How can an antibody grip a surface that mixes acidic side chains, exposed backbone and scattered hydrophobic patches? That is the problem posed by this site on the penicillinase repressor of Bacillota, which spans the amino terminus and nearby loops, strands and helices.

Target sequence: MKVSHLTKRENEIMEIFWRSEKPLSSNDICLEAPHISKNTVQAVIRKLLSMNFIEIAGLGYNKNALTREFSPCISQAEYFDNFLVRDTSYELAANFIRQAEDIATLEQIEALIAERKEALQAA

Starting antibody Fv: VH: QVQLVQSGAEVKKPGASVKVSCKASGYATKFYDYHWVRQAPGQGLEWMGRIQARIGSAKYAPRLQDRVTMTRDTSTSTVYMELSSLRSEDTAVYYCARSSLFYPWDLAVWGQGTTVTVSS VL: DVVMTQSPLSLPVTLGQPASISCKSSQSLLDDFGNNYLNWFQQRPGQSPRRLIYKASIRASGVPDRFSGSGSGTDFTLKISRVEAEDVGVYYCMQNYDYTLTFGQGTRLEIK

This is the structural model for those sequences.
């Protein structure tokens, strides 16, 4: 999926989409970011749709009216991968591991490392 | 080892529906996107759509969007593709494919395929 | 929809010789970051497709280095430096630049 640069406000709204476990309406975005006007939220959503960062994921109800709901097309990891140099990616991974506060998180990372090592050895 | 295991072959009559399942094994299956691609006998590959396992949002190929529905069951790590109003030209092998972790629009891992035959 | 056009559609090759497959897209697959959203797949007889190359030139895990991808924008090439017997099959290019993923028609590689 093609990727374009996000403005500060566009990134702020994309972060709300990327954190969500469900599709969100413009009203849902407004509730999560009350410092952003409704008109601005709607304008940013139109821009993100045109840039293919989000897609229409369905319809919901808001006060007896059908409203569009949206979800991200591009992962946050994919977006930020375009800004990272190889050494920075290693440093970020090392810092995330060092600062992990529960063993479950470390076990998840360990499983991913094992899976990747198996794939490389099969080559 | 990651595997995508699909449901068995189906024989259908025109006008019926078919629902194909794809069970993902391995770690962190909810963080991947799952695609469906079909291949008619002796023909090339046609992308049908993609579902995000994390949130259940689907995007469909425009040619099929009126007849295809994709769903997922997070508790069983299974995604589904349902094609309605079947025609003989829907006879094909149907593949599921998993994205890579960072690139949701990649077709990195493929299932074994499910043969669907539509005949009168 | 982005149209993907492969040539040749049939490619007989002598074992141990190089092979080259062309793929052209109806629009540029290059984004603002310099990524080319072009992929190559191999389908051996009776098997599921397998990814060979992504982002035009990056080999997927487990793919031998005799496979290489090149090109940018609208013109892309898959090369096999020395064809082996296991390389028999159909090769597809695919774009994932736009919402609707589209494949080339396929190139059937056969040993003479």
């Amino acid at each position: 999926m093609k990727v374009s640069h996000l403005t500060k406000r566009e990134n702020e709204i994309m972060e709300i989409f990327w954190r969500s476990e469900k599709p969100l309406s413009s009203n849902d975005i407004c509730l999560e970011a009350p410092h952003i006007s409704k008109n601005t939220v709607q304008a940013v959503i139109r821009k993100l749709l045109s840039m293919n960062f989000i897609e229409i994921a369905g319809l919901g109800y808001n006060k007896n009216a059908l409203t569009r709901e949206f979800s991200p097309c591009i992962s946050q990891a994919e977006y930020f991968d375009n800004f990272l140099v190889r050494d920075t990616s290693y440093e970020l991974a090392a810092n995330f591991i060092r600062q992990a506060e529960d063993i479950a998180t470390l076990e998840q990372i360990e499983a991913l490392i094992a899976e990747r090592k198996e794939a490389l050895q099969a080559a | 080892q990651v595997q995508l295991v699909q449901s068995g072959a189906e024989v259908k009559k025109p006008g019926a529906s078919v629902k194909v399942s794809c069970k993902a094994s391995g770690y962190a299956t909810k963080f991947y996107d799952y695609h469906w691609v079909r291949q008619a006998p002796g023909q090339g590959l046609e992308w049908m759509g993609r579902i995000q396992a994390r949130i259940g949002s689907a995007k469909y190929a425009p040619r099929l969007q009126d007849r295809v529905t994709m769903t997922r069951d997070t508790s069983t790590s299974t995604v589904y593709m349902e094609l309605s109003s079947l025609r003989s030209e829907d006879t094909a092998v149907y593949y599921c494919a998993r994205s890579s972790l960072f690139y949701p629009w990649d077709l990195a891992v493929w299932g074994q395929g499910t043969t669907v035959t539509v005949s009168s | 929809d982005v149209v993907m056009t492969q040539s040749p559609l049939s490619l007989p090759v002598t074992l141990g010789q190089p092979a080259s497959i062309s793929c052209k897209s109806s629009q540029s697959l290059l984004d603002d970051f310099g990524n080319n959203y072009l992929n190559w797949f191999q389908q051996r007889p009776g098997q599921s497709p397998r990814r060979l190359i992504y982002k035009a030139s990056i080999r997927a895990s487990g793919v031998p280095d005799r496979f290489s991808g090149s090109g940018s924008g609208t013109d892309f090439t898959l090369k096999i430096s020395r064809v082996e017997a296991e390389d028999v099959g159909v090769y597809y290019c695919m774009q994932n630049y736009d919402y609707t993923l589209t494949f080339g028609q396929g190139t059937r590689l056969e040993i003479k």

All structures here are computed, and each substitution's effect is inferred from prediction rather than measured. Binder residues are marked HC (heavy chain) or LC (light chain), unmarked residues belong to the target, and numbering is sequential along each chain. Each design modifies the current lead, initially the starting antibody.

Which binds more strongly, the current lead or a design with HC Pro104 to Ala and LC Tyr97 to Asn? Neither; they are predicted to be equivalent. HC Ala104 gives up proline's packing against Ser75 and only grazes Cys73 and Glu78. LC Asn97 keeps both the packing and the backbone hydrogen bond with Lys2, so the aromatic ring seems dispensable.

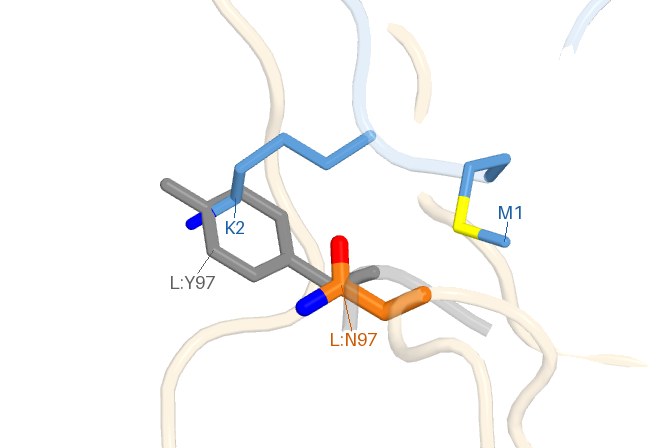
LC Tyr97 to Asn, with the old side chain gray, the new one orange, and target Met1 and Lys2 blue. Throughout, dashed lines are the polar contacts of just the one model drawn; only those that persist from model to model count as bonds in the text.

After HC Tyr27 to Ala and LC Tyr99 to Arg, how well does the antibody bind? About as well as before, by prediction, so the lead stays. HC Ala27 loses contact with Ala111. LC Arg99 leaves Cys73 but remains against Met1 and Asn52, and a new hydrogen bond to Asn52 may offset the one lost to the Ile54 backbone.

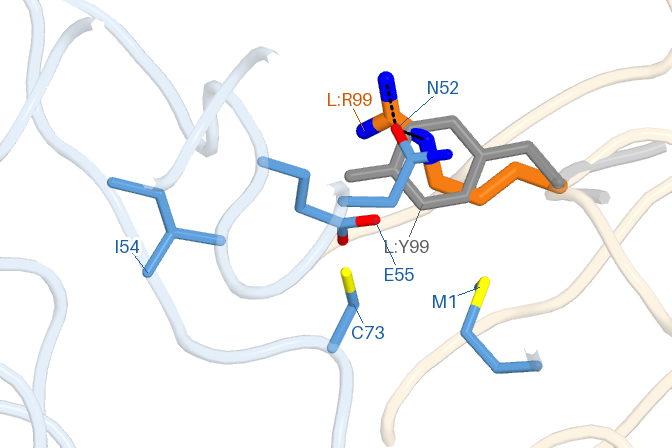
LC Tyr99 to Arg, beside target Met1, Asn52, Ile54 and Cys73.

Would HC Pro104 to Asp and LC Asp98 to Ser make the complex more or less stable? Far less stable, the model predicts, and both are dropped. In the lead, HC Pro104 rests on Ser75 and LC Asp98 brushes Met1. The variant cannot be placed reliably, so repulsion between HC Asp104 and nearby Glu78 is only a hypothesis.

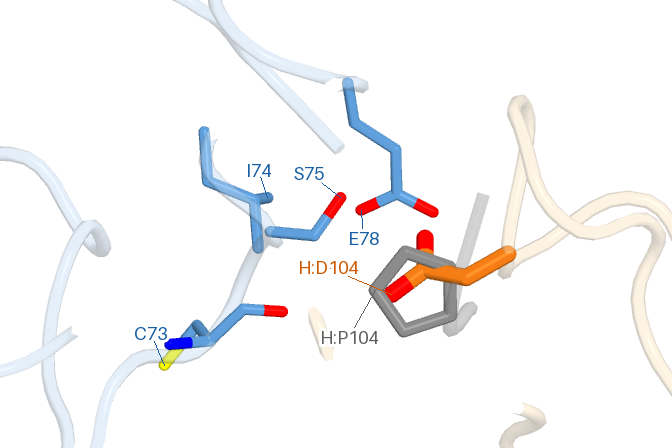
HC Pro104 to Asp, near target Ser75 and Glu78.

Does HC Phe102 to Ile compromise binding? No, it strengthens predicted binding and gives a new lead. This CDR-H3 position keeps its backbone hydrogen bond to Ser75 and its contact with Ala77 but no longer reaches Asp81; elsewhere, LC Tyr99 leaves Cys73. A smaller hydrophobe may fit better beside the charged Asp81, though lost contacts alone do not explain the gain.

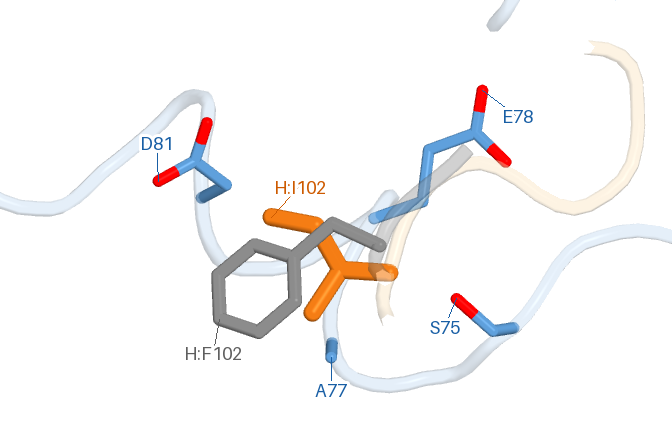
HC Phe102 to Ile, with target Ser75, Ala77 and Asp81.

How does a design with HC Ser57 to Val and LC Tyr37 to Met rank against the current lead? The lead is predicted to bind far more strongly, and stays. HC Ser57 hydrogen-bonds to Glu55 and Ser71, while LC Tyr37 bonds to the Met1 backbone and lies against Met1 and Lys2. Both hydroxyls disappear, and without a dependable structure either substitution could be responsible.

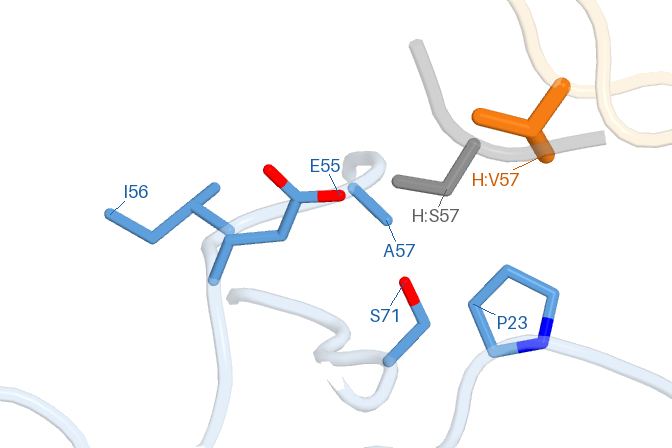
HC Ser57 to Val, facing target Glu55, Ala57 and Ser71.

How well does the antibody bind after LC Tyr37 to Met and LC Tyr99 to Leu? Much less well, according to the model, so neither is kept. Both tyrosines touch Met1 in the lead, and the variant finds no convincing placement. LC Met37 has now appeared in two large losses, making it the likelier cause.

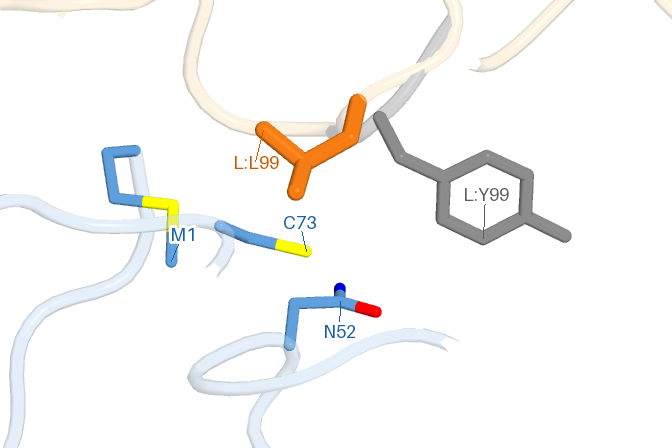
LC Tyr99 to Leu, with target Met1, Asn52 and Cys73.

With HC Ser57 to Val alone, would the complex be more or less stable? It is modelled as about equally stable, leaving the lead unchanged. Valine trades the hydrogen bonds to Glu55 and Ser71 for packing on Ala57, and HC Arg54 loses its bond to the Ser20 backbone. That this is tolerated further implicates LC Met37 in the earlier losses.

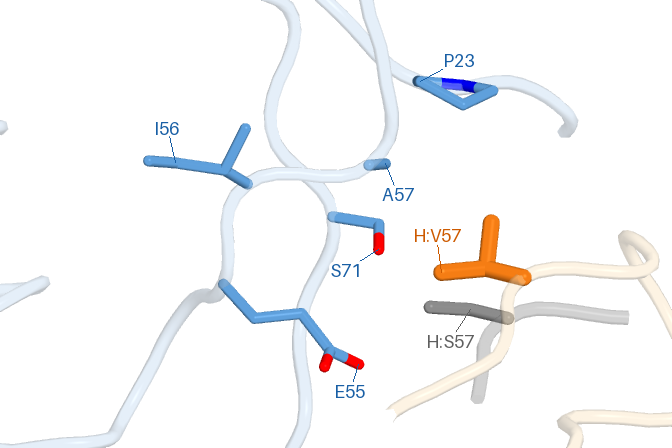
HC Ser57 to Val, near target Glu55, Ala57 and Ser71.

Do HC Ile55 to Leu and LC Asp31 to Glu compromise binding? Yes, predicted binding suffers badly, and the lead stands. There, HC Ile55 touches Pro23, while LC Asp31 meets Lys2 and hydrogen-bonds to the Val3 backbone. Glutamate's extra carbon might misplace its carboxylate, but the variant's structure is too uncertain to tell.

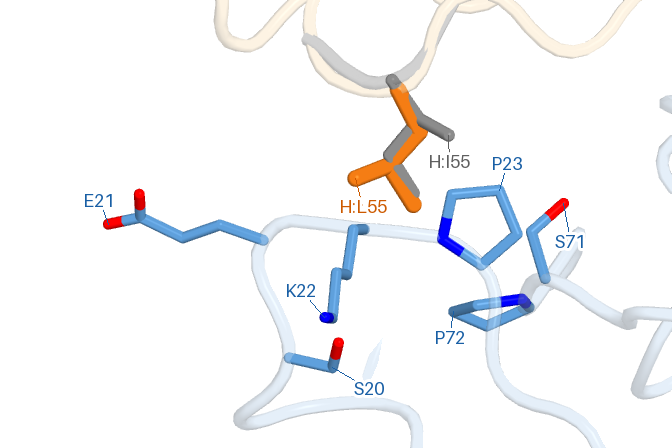
HC Ile55 to Leu, overlaid on the earlier design's pose, with target Glu21, Lys22 and Pro23.

Which binds more strongly, the current lead or a design with LC Tyr37 to Trp? They look equivalent in the prediction, so tyrosine stays. Tryptophan keeps the packing on Met1 and the bond to its backbone, although it leaves Lys2 and LC Asp31 loses its bond to Val3. Unlike methionine, it offers a ring and a hydrogen-bond donor, which may be what this position needs.

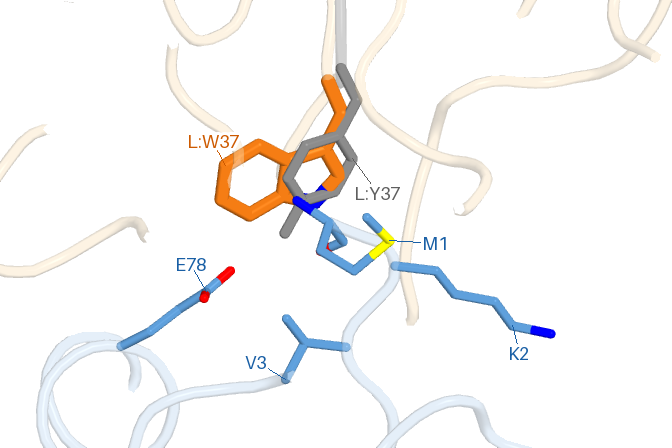
LC Tyr37 to Trp, beside target Met1, Lys2 and Val3.

After HC Ile55 to Leu and HC Ser57 to Val, how well does the antibody bind? It is expected to bind better, and becomes the current lead. In CDR-H2, HC Leu55 shifts contact from Pro23 to Glu21 and Lys22, while HC Val57 replaces serine's hydrogen bonds with packing against Glu55 and Ala57. LC Tyr99 also regains Cys73 and bonds to the Ile54 backbone. Since valine alone is neutral, leucine seems to help, perhaps cooperatively, which points to LC Glu31 as the earlier liability.

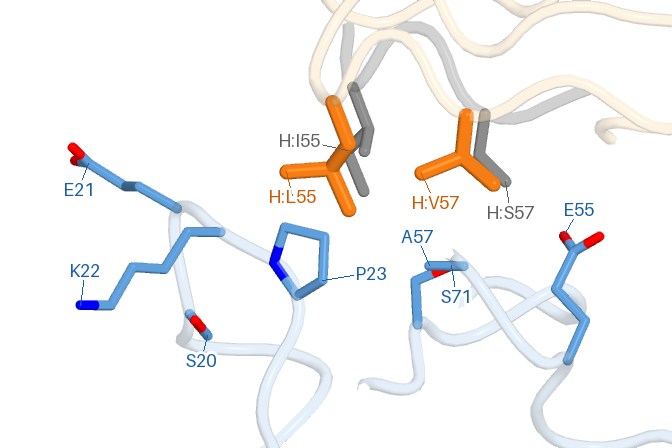
HC Ile55 to Leu and HC Ser57 to Val, with target Glu21, Lys22, Glu55 and Ala57.

If HC Trp105 to Thr and LC Asp32 to Tyr go in, is the complex more or less stable? Its computed stability falls sharply, so both are discarded. HC Trp105 covers Met1 and bonds to the Cys73 backbone; LC Asp32 pairs backbones with Val3 and touches Ser4. Threonine may leave a cavity, or tyrosine may crowd the amino-terminal segment, but no reliable structure settles it.

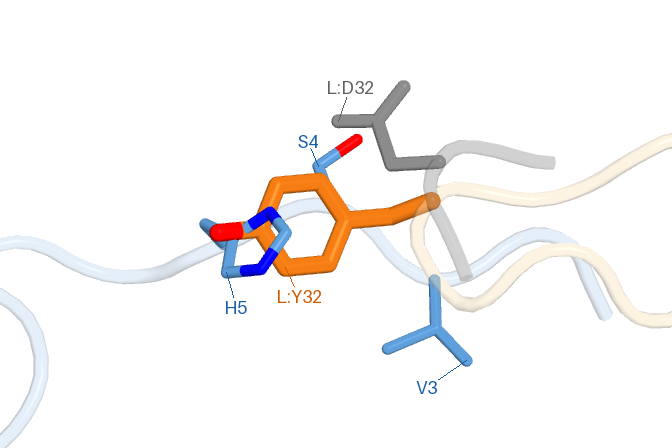
LC Asp32 to Tyr, overlaid on the earlier design's pose, with target Val3, Ser4 and His5.

Is binding compromised by LC Phe33 to Ser and LC Tyr37 to Ile? Yes, severely in the prediction, and the lead is retained. LC Phe33 nestles among Val3, Ser4, His5, Tyr79, Asn82 and Phe83. The variant has no trustworthy placement, but serine probably underfills that pocket, and isoleucine cannot reproduce tyrosine's hydrogen bond to Met1.

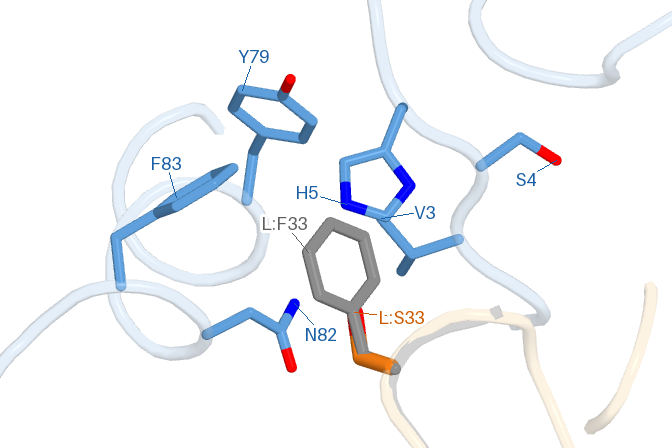
LC Phe33 to Ser, overlaid on the earlier design's pose, with target Val3, His5, Tyr79 and Phe83.

How does a design with HC Thr29 to Ile and LC Tyr99 to Leu rank against the current lead? It appears stronger in the model and takes over. HC position 29 has no lasting target contact before or after. LC Leu99 keeps Met1, Asn52 and Cys73 without the bond to Ile54, suggesting that packing suffices. HC Gln52 gains a hydrogen bond to Glu55, and LC Phe33 leaves Ser4. Neither substitution can take sole credit.

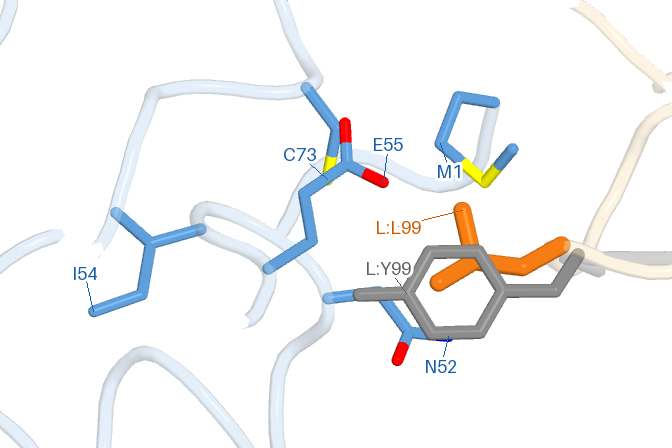
LC Tyr99 to Leu, among target Met1, Asn52, Ile54 and Cys73.

How well does the antibody bind after HC Ala28 to Asn and HC Pro104 to Arg? Better than before, by prediction, and both carry forward. HC position 28, previously without steady contact, now skims Gln108, while HC Arg104 rests on Ser75 as proline does. These contacts explain little. Attraction to nearby Glu78 would fit the results with alanine, aspartate and arginine at HC position 104, but each comes with a second substitution.

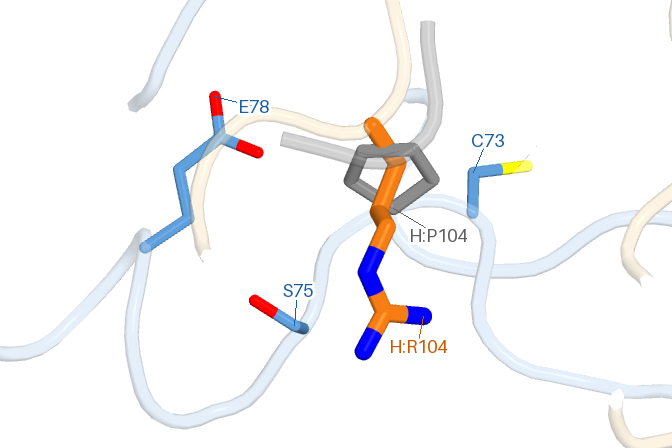
HC Pro104 to Arg, near target Cys73, Ser75 and Glu78.

Would HC Leu55 to Asn and LC Phe33 to Met make the complex more or less stable? Less stable, the model indicates, so the lead holds. HC Asn55 exchanges packing on Glu21 and Lys22 for a hydrogen bond to Ser71. LC Met33 stays in the pocket but misses Tyr79, while LC Asp31 and LC Asp32 lose contacts along Val3 and Ser4. Poorer packing at either position could explain the decline.

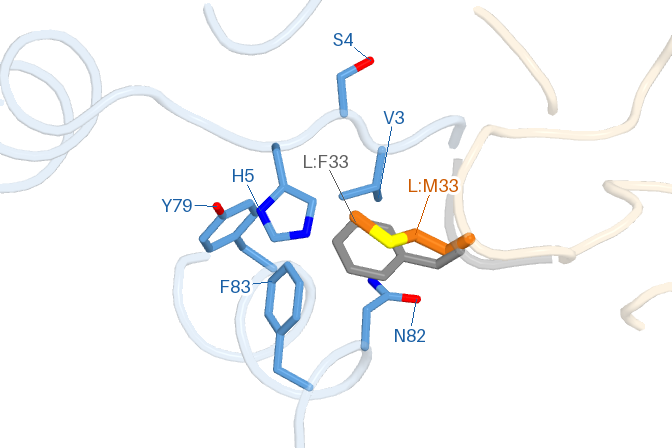
LC Phe33 to Met, with target Val3, His5, Tyr79 and Phe83.

The best design overall carries HC Asn28, HC Ile29, HC Leu55, HC Val57, HC Ile102, HC Arg104 and LC Leu99. It is predicted to bind far better than the starting antibody, with moderate confidence in its modelled interface.

Final sequence: VH: QVQLVQSGAEVKKPGASVKVSCKASGYNIKFYDYHWVRQAPGQGLEWMGRIQARLGVAKYAPRLQDRVTMTRDTSTSTVYMELSSLRSEDTAVYYCARSSLIYRWDLAVWGQGTTVTVSS VL: DVVMTQSPLSLPVTLGQPASISCKSSQSLLDDFGNNYLNWFQQRPGQSPRRLIYKASIRASGVPDRFSGSGSGTDFTLKISRVEAEDVGVYYCMQNYDLTLTFGQGTRLEIK

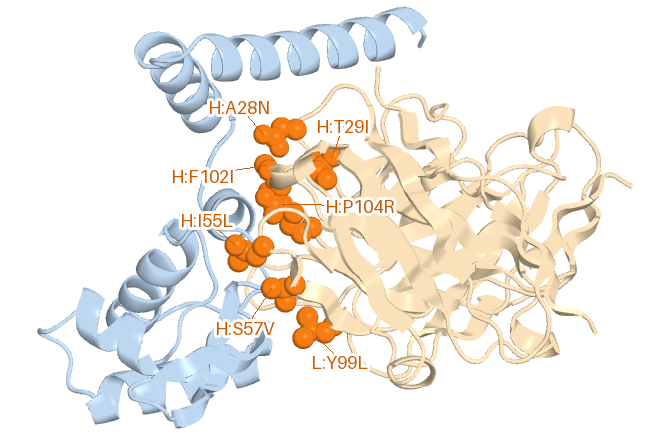
The final complex, with the target pale blue, the binder pale orange and substituted side chains as orange spheres.

The predictions favor enclosing the target's amino terminus with aromatic residues: a ring bearing a hydrogen-bond donor at LC position 37, HC Trp105 against Met1, and LC Phe33 in the pocket lined by Val3, Tyr79 and Phe83. LC Asp31 and LC Asp32 bond to the adjoining target backbone, while HC Arg50 and HC Arg54, never varied, form salt bridges with Glu55 and Glu21.

Around that core, they favor aliphatic side chains, most clearly HC Ile102, and in combinations HC Leu55, HC Val57 and LC Leu99. A positive charge may suit HC position 104. With the caution that the evidence comes from paired substitutions, they argue against an acid there, a longer acid at LC position 31, bulk at LC position 32, a polar residue at HC position 55, and removing the rings of LC Phe33, LC Tyr37 or HC Trp105.